# Mutating a minibinder against a Paenibacillus NTF2 family protein

The target, a nuclear transport factor 2 (NTF2) family protein from Paenibacillus, or possibly one domain of it: MADGIAGKEDFVITCEEDCGNAPKKELLKRLHIALAGMDTQFMNENFTDGIQMSYVGERIVHGKDQVIESLCQVKYGKTAELHIHHLITHGSTGAADGILVFDDRKRLAFCNVYRFSSTLNAAKIKEITSYFIPLSE

The starting binder, 77 residues long: SVSEADLERRLAMLRRLAREEGVPLTEGRVKFIIRVMINYDGATERTIRQIVRALKRNPKMTAVQINEEIKRIIAAN

The site includes the target's helical residues G37, T40, Q41, N44, D65, I68, E69 and C72, plus M38 and Q73 through T79 in loops. The binder meets it mainly with helices 2 and 4.

All structures and outcomes here are computed predictions, not experimental measurements. Each step mutates the baseline, the best binder so far.

## 1. K31Y

Is predicted binding better after K31Y, or not?

Result: Not better; about unchanged. In helix 2, lysine lies against target Q73 and V74, while tyrosine reaches only Q73. The ring offers no evident advantage, and K31 stays.

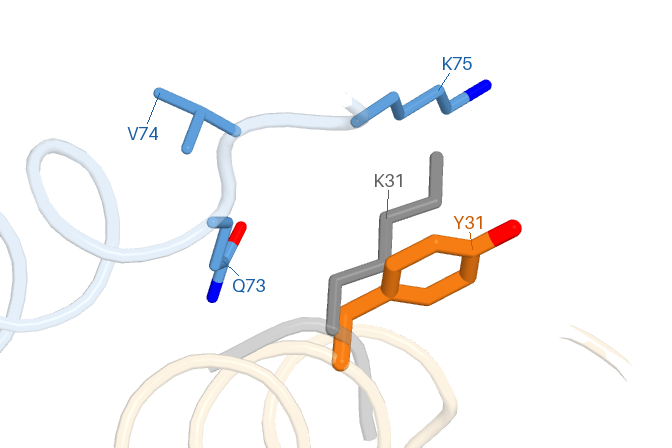
K31Y beside target Q73 and V74, with the old side chain gray, the new one orange and target residues blue. Throughout, dashed lines are the polar contacts of just the one model drawn; the discussion ignores those that don't recur across predictions.

## 2. A63H and V64Y

Do A63H and V64Y together weaken or strengthen the modelled association?

Result: They weaken it greatly. In helix 4, A63 touches target D65 and I68, and V64 rests on target T40, Q41 and N44. The mutant cannot be placed reliably on the target. Two bulky rings may crowd this face, though we cannot separate their effects.

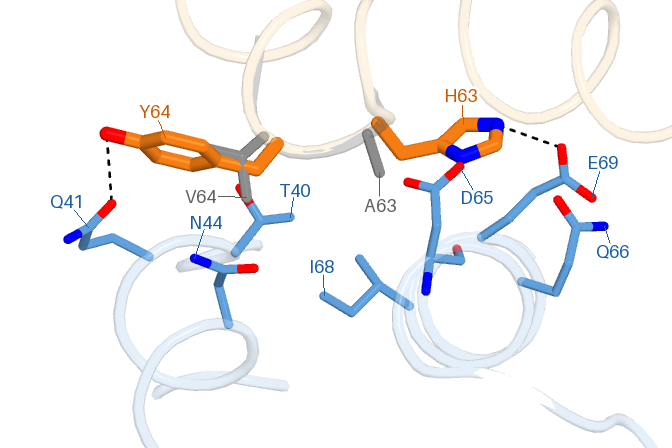
A63H and V64Y near target T40, Q41, N44, D65 and I68.

## 3. G28S and N39Q

With G28S and N39Q, is the binder predicted to become less sticky?

Result: No, stickier. Both sit in helix 2. Position 28 trades a backbone hydrogen bond to target Q73 for a serine bond to target E69. The longer Q39 gives up asparagine's bond to the target's G37 backbone but reaches both backbone and side chain of target T79. Either mutation could be responsible, and both enter the baseline.

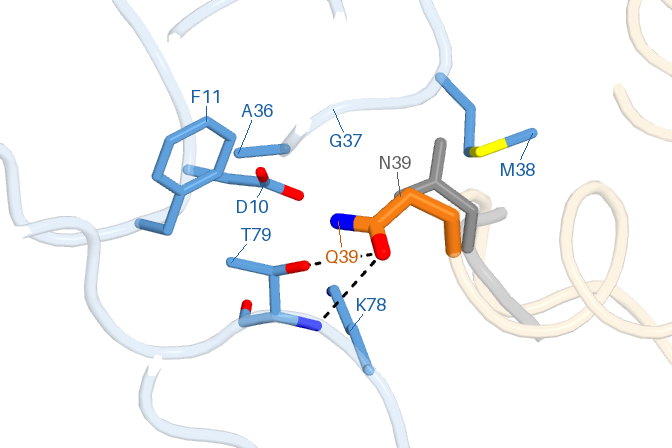
N39Q with target G37, M38 and T79.

## 4. V2G

Is computed binding better after V2G?

Result: It is about the same. Neither residue in the binder's opening loop touches the target steadily, so there is apparently little to lose. V2 stays.

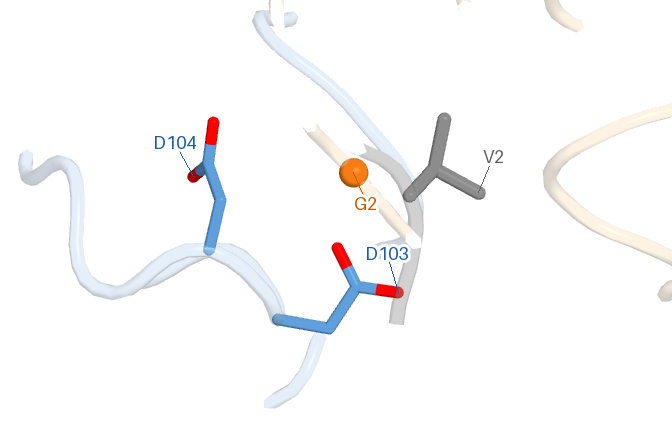
V2G near target D103 and D104.

## 5. V64E

Does V64E weaken or strengthen the predicted association?

Result: It weakens it sharply. Glutamate keeps valine's neighbors, target T40, Q41 and N44, and even adds a hydrogen bond to N44. Partly burying a charge probably costs more than that bond repays.

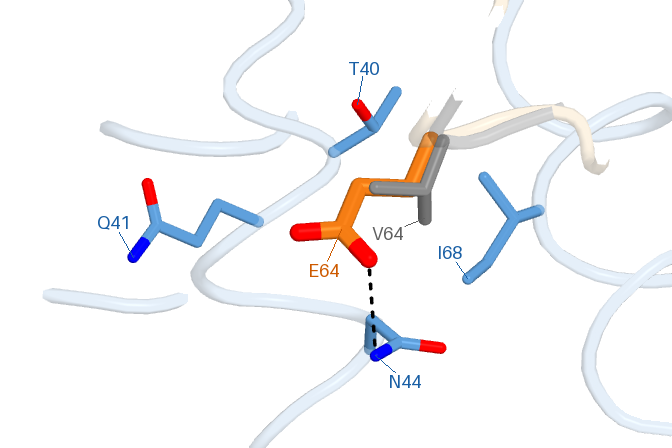
V64E against target T40, Q41 and N44.

## 6. R29F

With R29F, should we expect a less sticky binder?

Result: Yes, far less sticky. Arginine in helix 2 forms a salt bridge with target E69. Phenylalanine lies against E69 and bonds to it through the backbone, but cannot balance its charge, which likely explains the loss.

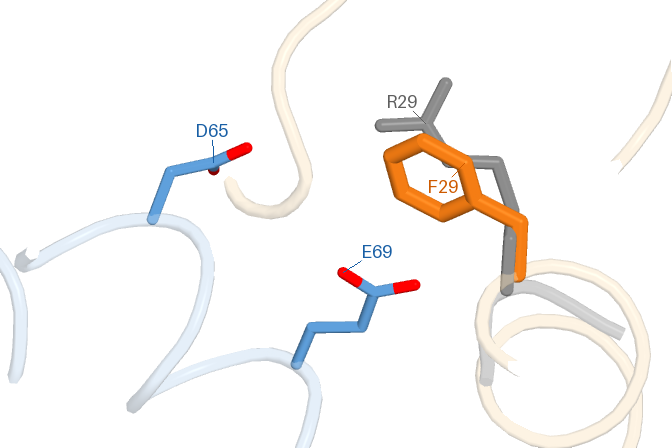
R29F beside target D65 and E69.

## 7. V36Q

Is modelled binding better after V36Q, or not?

Result: Not. It is much worse. Both side chains touch target M38 from helix 2, but a polar amide seems a poor partner for methionine. Nearby, binder I38 loses target K78, and binder Q39 loses target G37 and its bond to the T79 backbone.

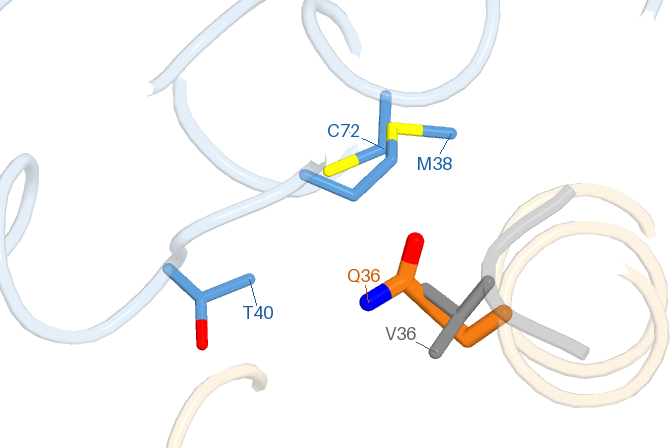
V36Q next to target M38.

## 8. S28I and R35P

Do S28I and R35P weaken or strengthen the computed association?

Result: They weaken it. Isoleucine touches target E69 without serine's hydrogen bond. In helix 2, R35 contacts target M38, C72, V74 and T79, whereas proline retains only C72. Proline also tends to distort helices, but neither mutation is tested alone.

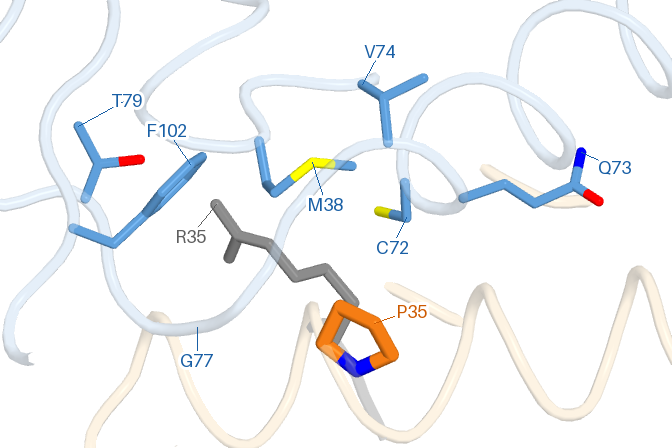
R35P among target M38, C72, V74 and T79.

## 9. D41Y

Does D41Y make the binder less sticky in the prediction?

Result: Yes, less sticky. In the loop after helix 2, aspartate forms a salt bridge with target K78, despite the like charge of target D10 nearby. Tyrosine finds no stable partner, and binder Q39 and Y40 each lose a hydrogen bond. The charge pair seems to steady this region.

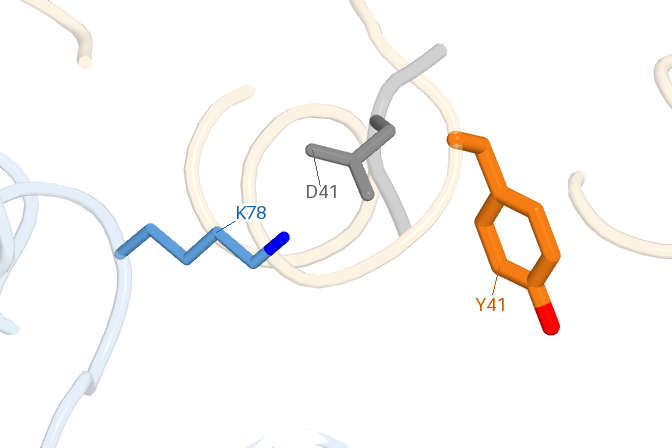
D41Y near target K78.

## 10. V36D

Is predicted binding better after V36D?

Result: No, it is worse. Aspartate still touches target M38, as valine does. Together with V36Q, this suggests that polar groups are costly beside that greasy side chain.

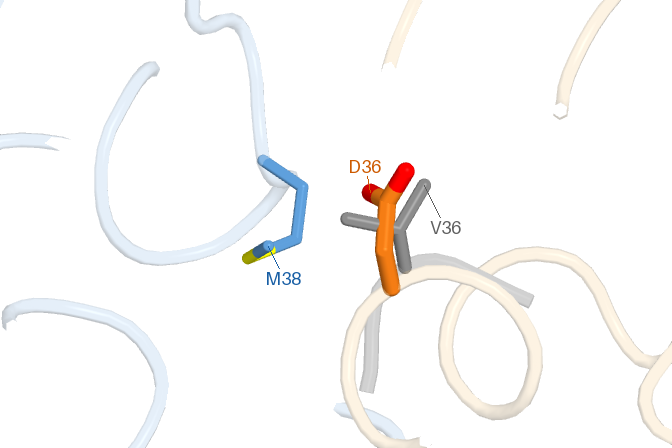
V36D next to target M38.

## 11. R35G

Does R35G weaken or strengthen the modelled association?

Result: It strengthens it. Glycine only grazes target M38, C72 and V74 and loses arginine's hydrogen bond to target T79. However, binder K31 gains a backbone-to-backbone bond with target V74. Removing bulk may let the chains settle closer, without the backbone strain proline can bring. G35 joins the baseline.

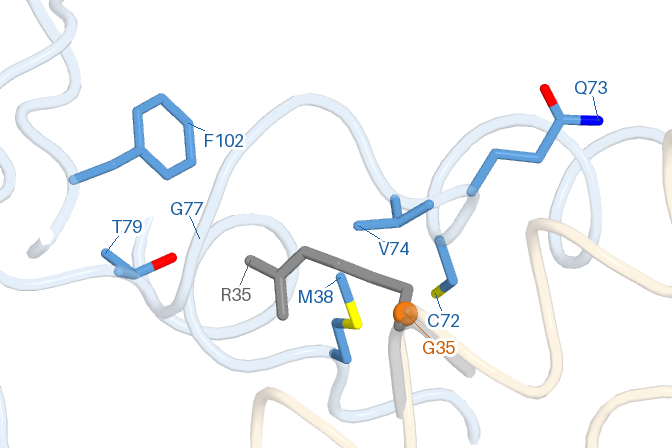
R35G among target M38, C72, V74 and T79.

## 12. A63Y

With A63Y, is the binder expected to be less sticky?

Result: Yes, by a wide margin. Alanine bonds through its backbone to target D65 and nestles against target I68 and E69. Tyrosine loses that bond and the I68 contact, and binder R29 loses its salt bridge. As with histidine in step 2, there may be no room for a ring.

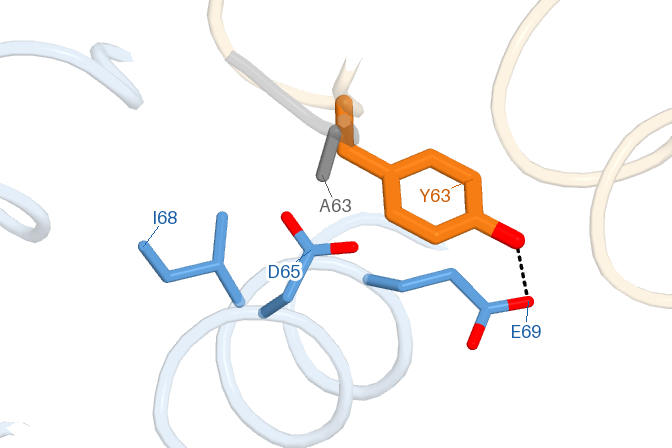
A63Y beside target D65, I68 and E69.

## 13. I38A and V64R

Is computed binding better after I38A and V64R, or not?

Result: Not. It is worse. In helix 2, isoleucine covers target G77 and K78, while alanine merely brushes K78. Arginine keeps valine's contacts with target T40 and N44 and adds a hydrogen bond to Q41. Lost packing, a confined charge or both could account for the decline.

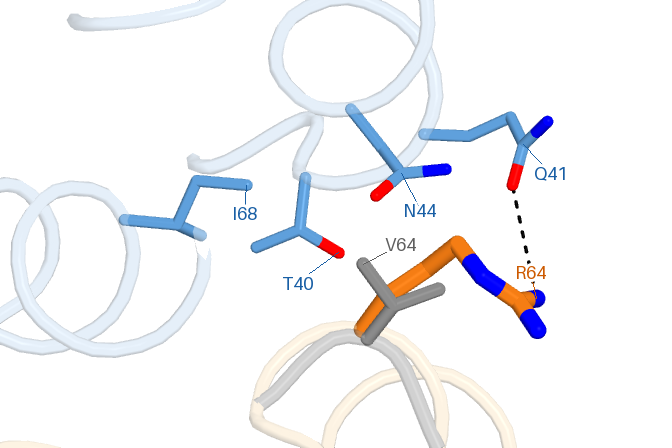
V64R against target T40, Q41 and N44.

## 14. G35Q and Q39N

Do G35Q and Q39N weaken or strengthen the predicted association?

Result: They weaken it. Q35 touches target M38 and bonds to the G77 backbone, while the shorter N39 gives up target T79 for the G37 backbone. Binder K31 also loses its backbone bond to target V74. This fits the earlier gains at both positions without isolating either.

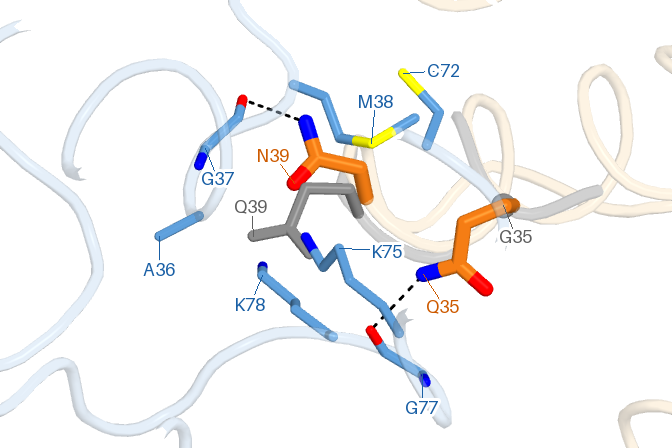
G35Q and Q39N with target G37, M38 and G77.

## 15. F32I and N67S

With F32I and N67S, does the modelled binder become less sticky?

Result: Yes, much less. In helix 2, position 32 keeps target E69 and C72 but exchanges T40 for Q73. In helix 4, serine keeps asparagine's bond to target T40 but misses the M38 backbone. Binder S28 and R29 also lose their bonds to E69, so the damage seems to spread, whichever mutation starts it.

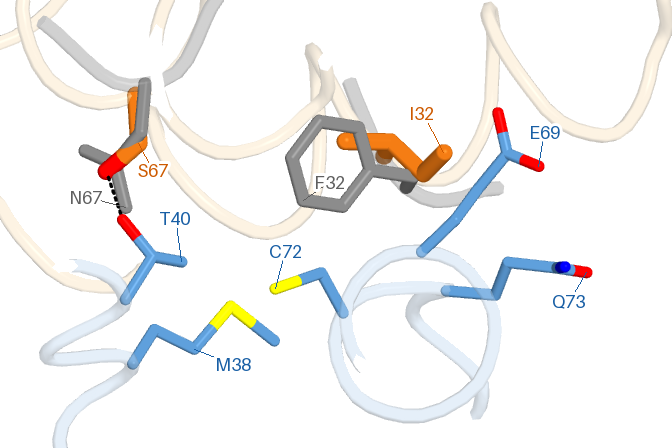
F32I and N67S with target M38, T40, E69 and C72.

## 16. Y40K

Is predicted binding better after Y40K?

Result: Not better; roughly unchanged. Tyrosine, at the end of helix 2, hydrogen-bonds to the target's M38 backbone, while lysine makes no lasting contact. That bond seems dispensable, though new contacts from binder V2 may compensate. Y40 stays.

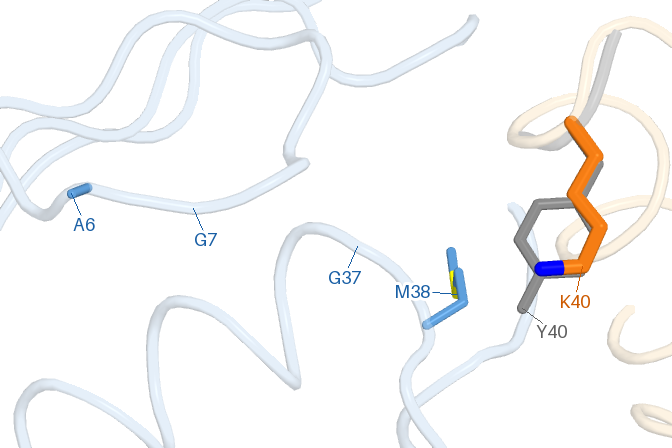
Y40K near target G37 and M38.

## 17. R29H

Does R29H weaken or strengthen the computed association?

Result: It weakens it. Histidine hydrogen-bonds to target E69 but, being shorter and mostly neutral, does not replace the salt bridge. As with R29F, the positive charge appears to matter.

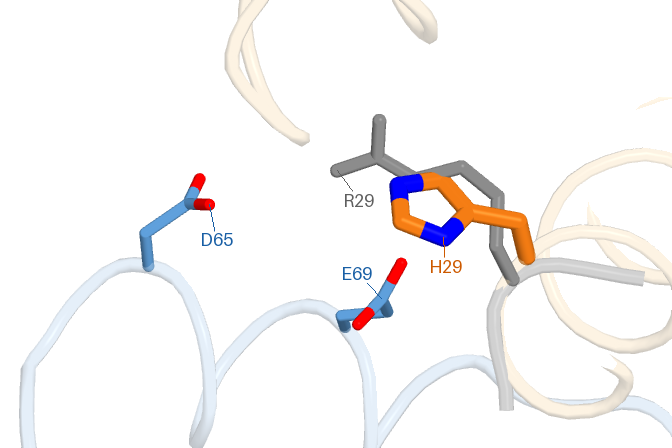
R29H beside target D65 and E69.

## 18. Q39F and Y40D

With Q39F and Y40D, should we expect a less sticky binder?

Result: No, about equally sticky. Phenylalanine loses the bonds to target T79 but adds packing on target F11 and a backbone bond to target K78. D40 drops tyrosine's bond to target M38. Nonpolar contact may offset the lost bonds, and the baseline stands.

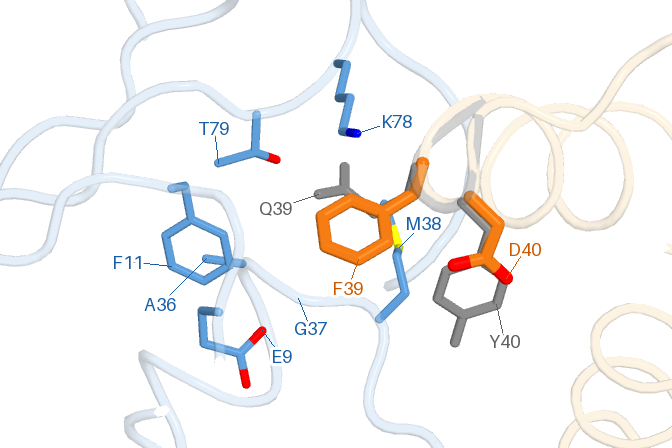
Q39F and Y40D near target F11, M38, K78 and T79.

## 19. S1A and S28A

Is modelled binding better after S1A and S28A, or not?

Result: Not better; essentially unchanged. The binder's first residue touches target D103 either way. A28 loses the hydrogen bonds serine now makes to target E69 and Q73, so these seem to add little. Both serines stay.

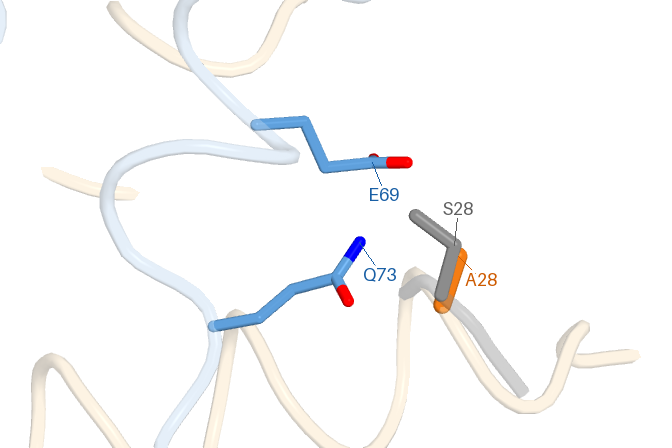
S28A beside target E69 and Q73.

## What this target wants

The best design, from step 11, carries G28S, R35G and N39Q and is predicted to bind far better than the start, with a confidently modelled interface.

Its sequence: SVSEADLERRLAMLRRLAREEGVPLTESRVKFIIGVMIQYDGATERTIRQIVRALKRNPKMTAVQINEEIKRIIAAN

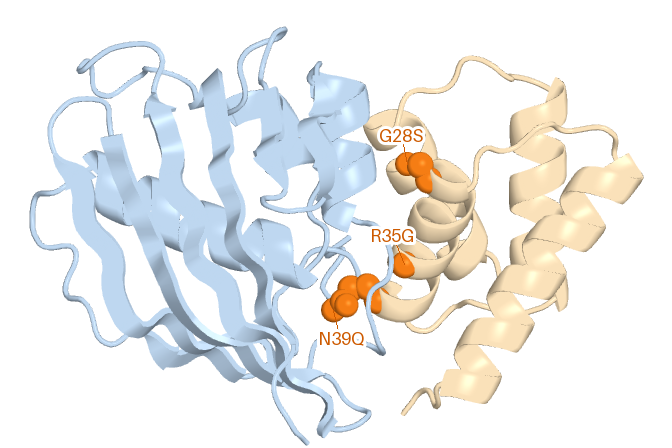
The final complex, with the target pale blue, the binder pale orange and side chains that differ from the start as orange spheres.

The predictions favor complementary charges at two places: binder R29 against target E69, and binder D41 against target K78. They favor compact, nonpolar side chains at binder A63, by target D65 and I68; V64, by target T40 and N44; and V36, near target M38. At binder position 35, glycine does best, apparently letting binder K31 meet the target's V74 backbone.

Binder Q39 reaches target T79, although phenylalanine may serve too. Binder F32, I38 and N67 look worth keeping, but each is changed only in a pair. Binder positions 1, 2, 28, 31 and 40 tolerate at least some substitution.

The predictions argue against rings at binder positions 29, 41 and 63, charge at 64, polar groups at 36 and probably proline within helix 2. An extra hydrogen bond is not expected to rescue a side chain whose size or charge fits poorly.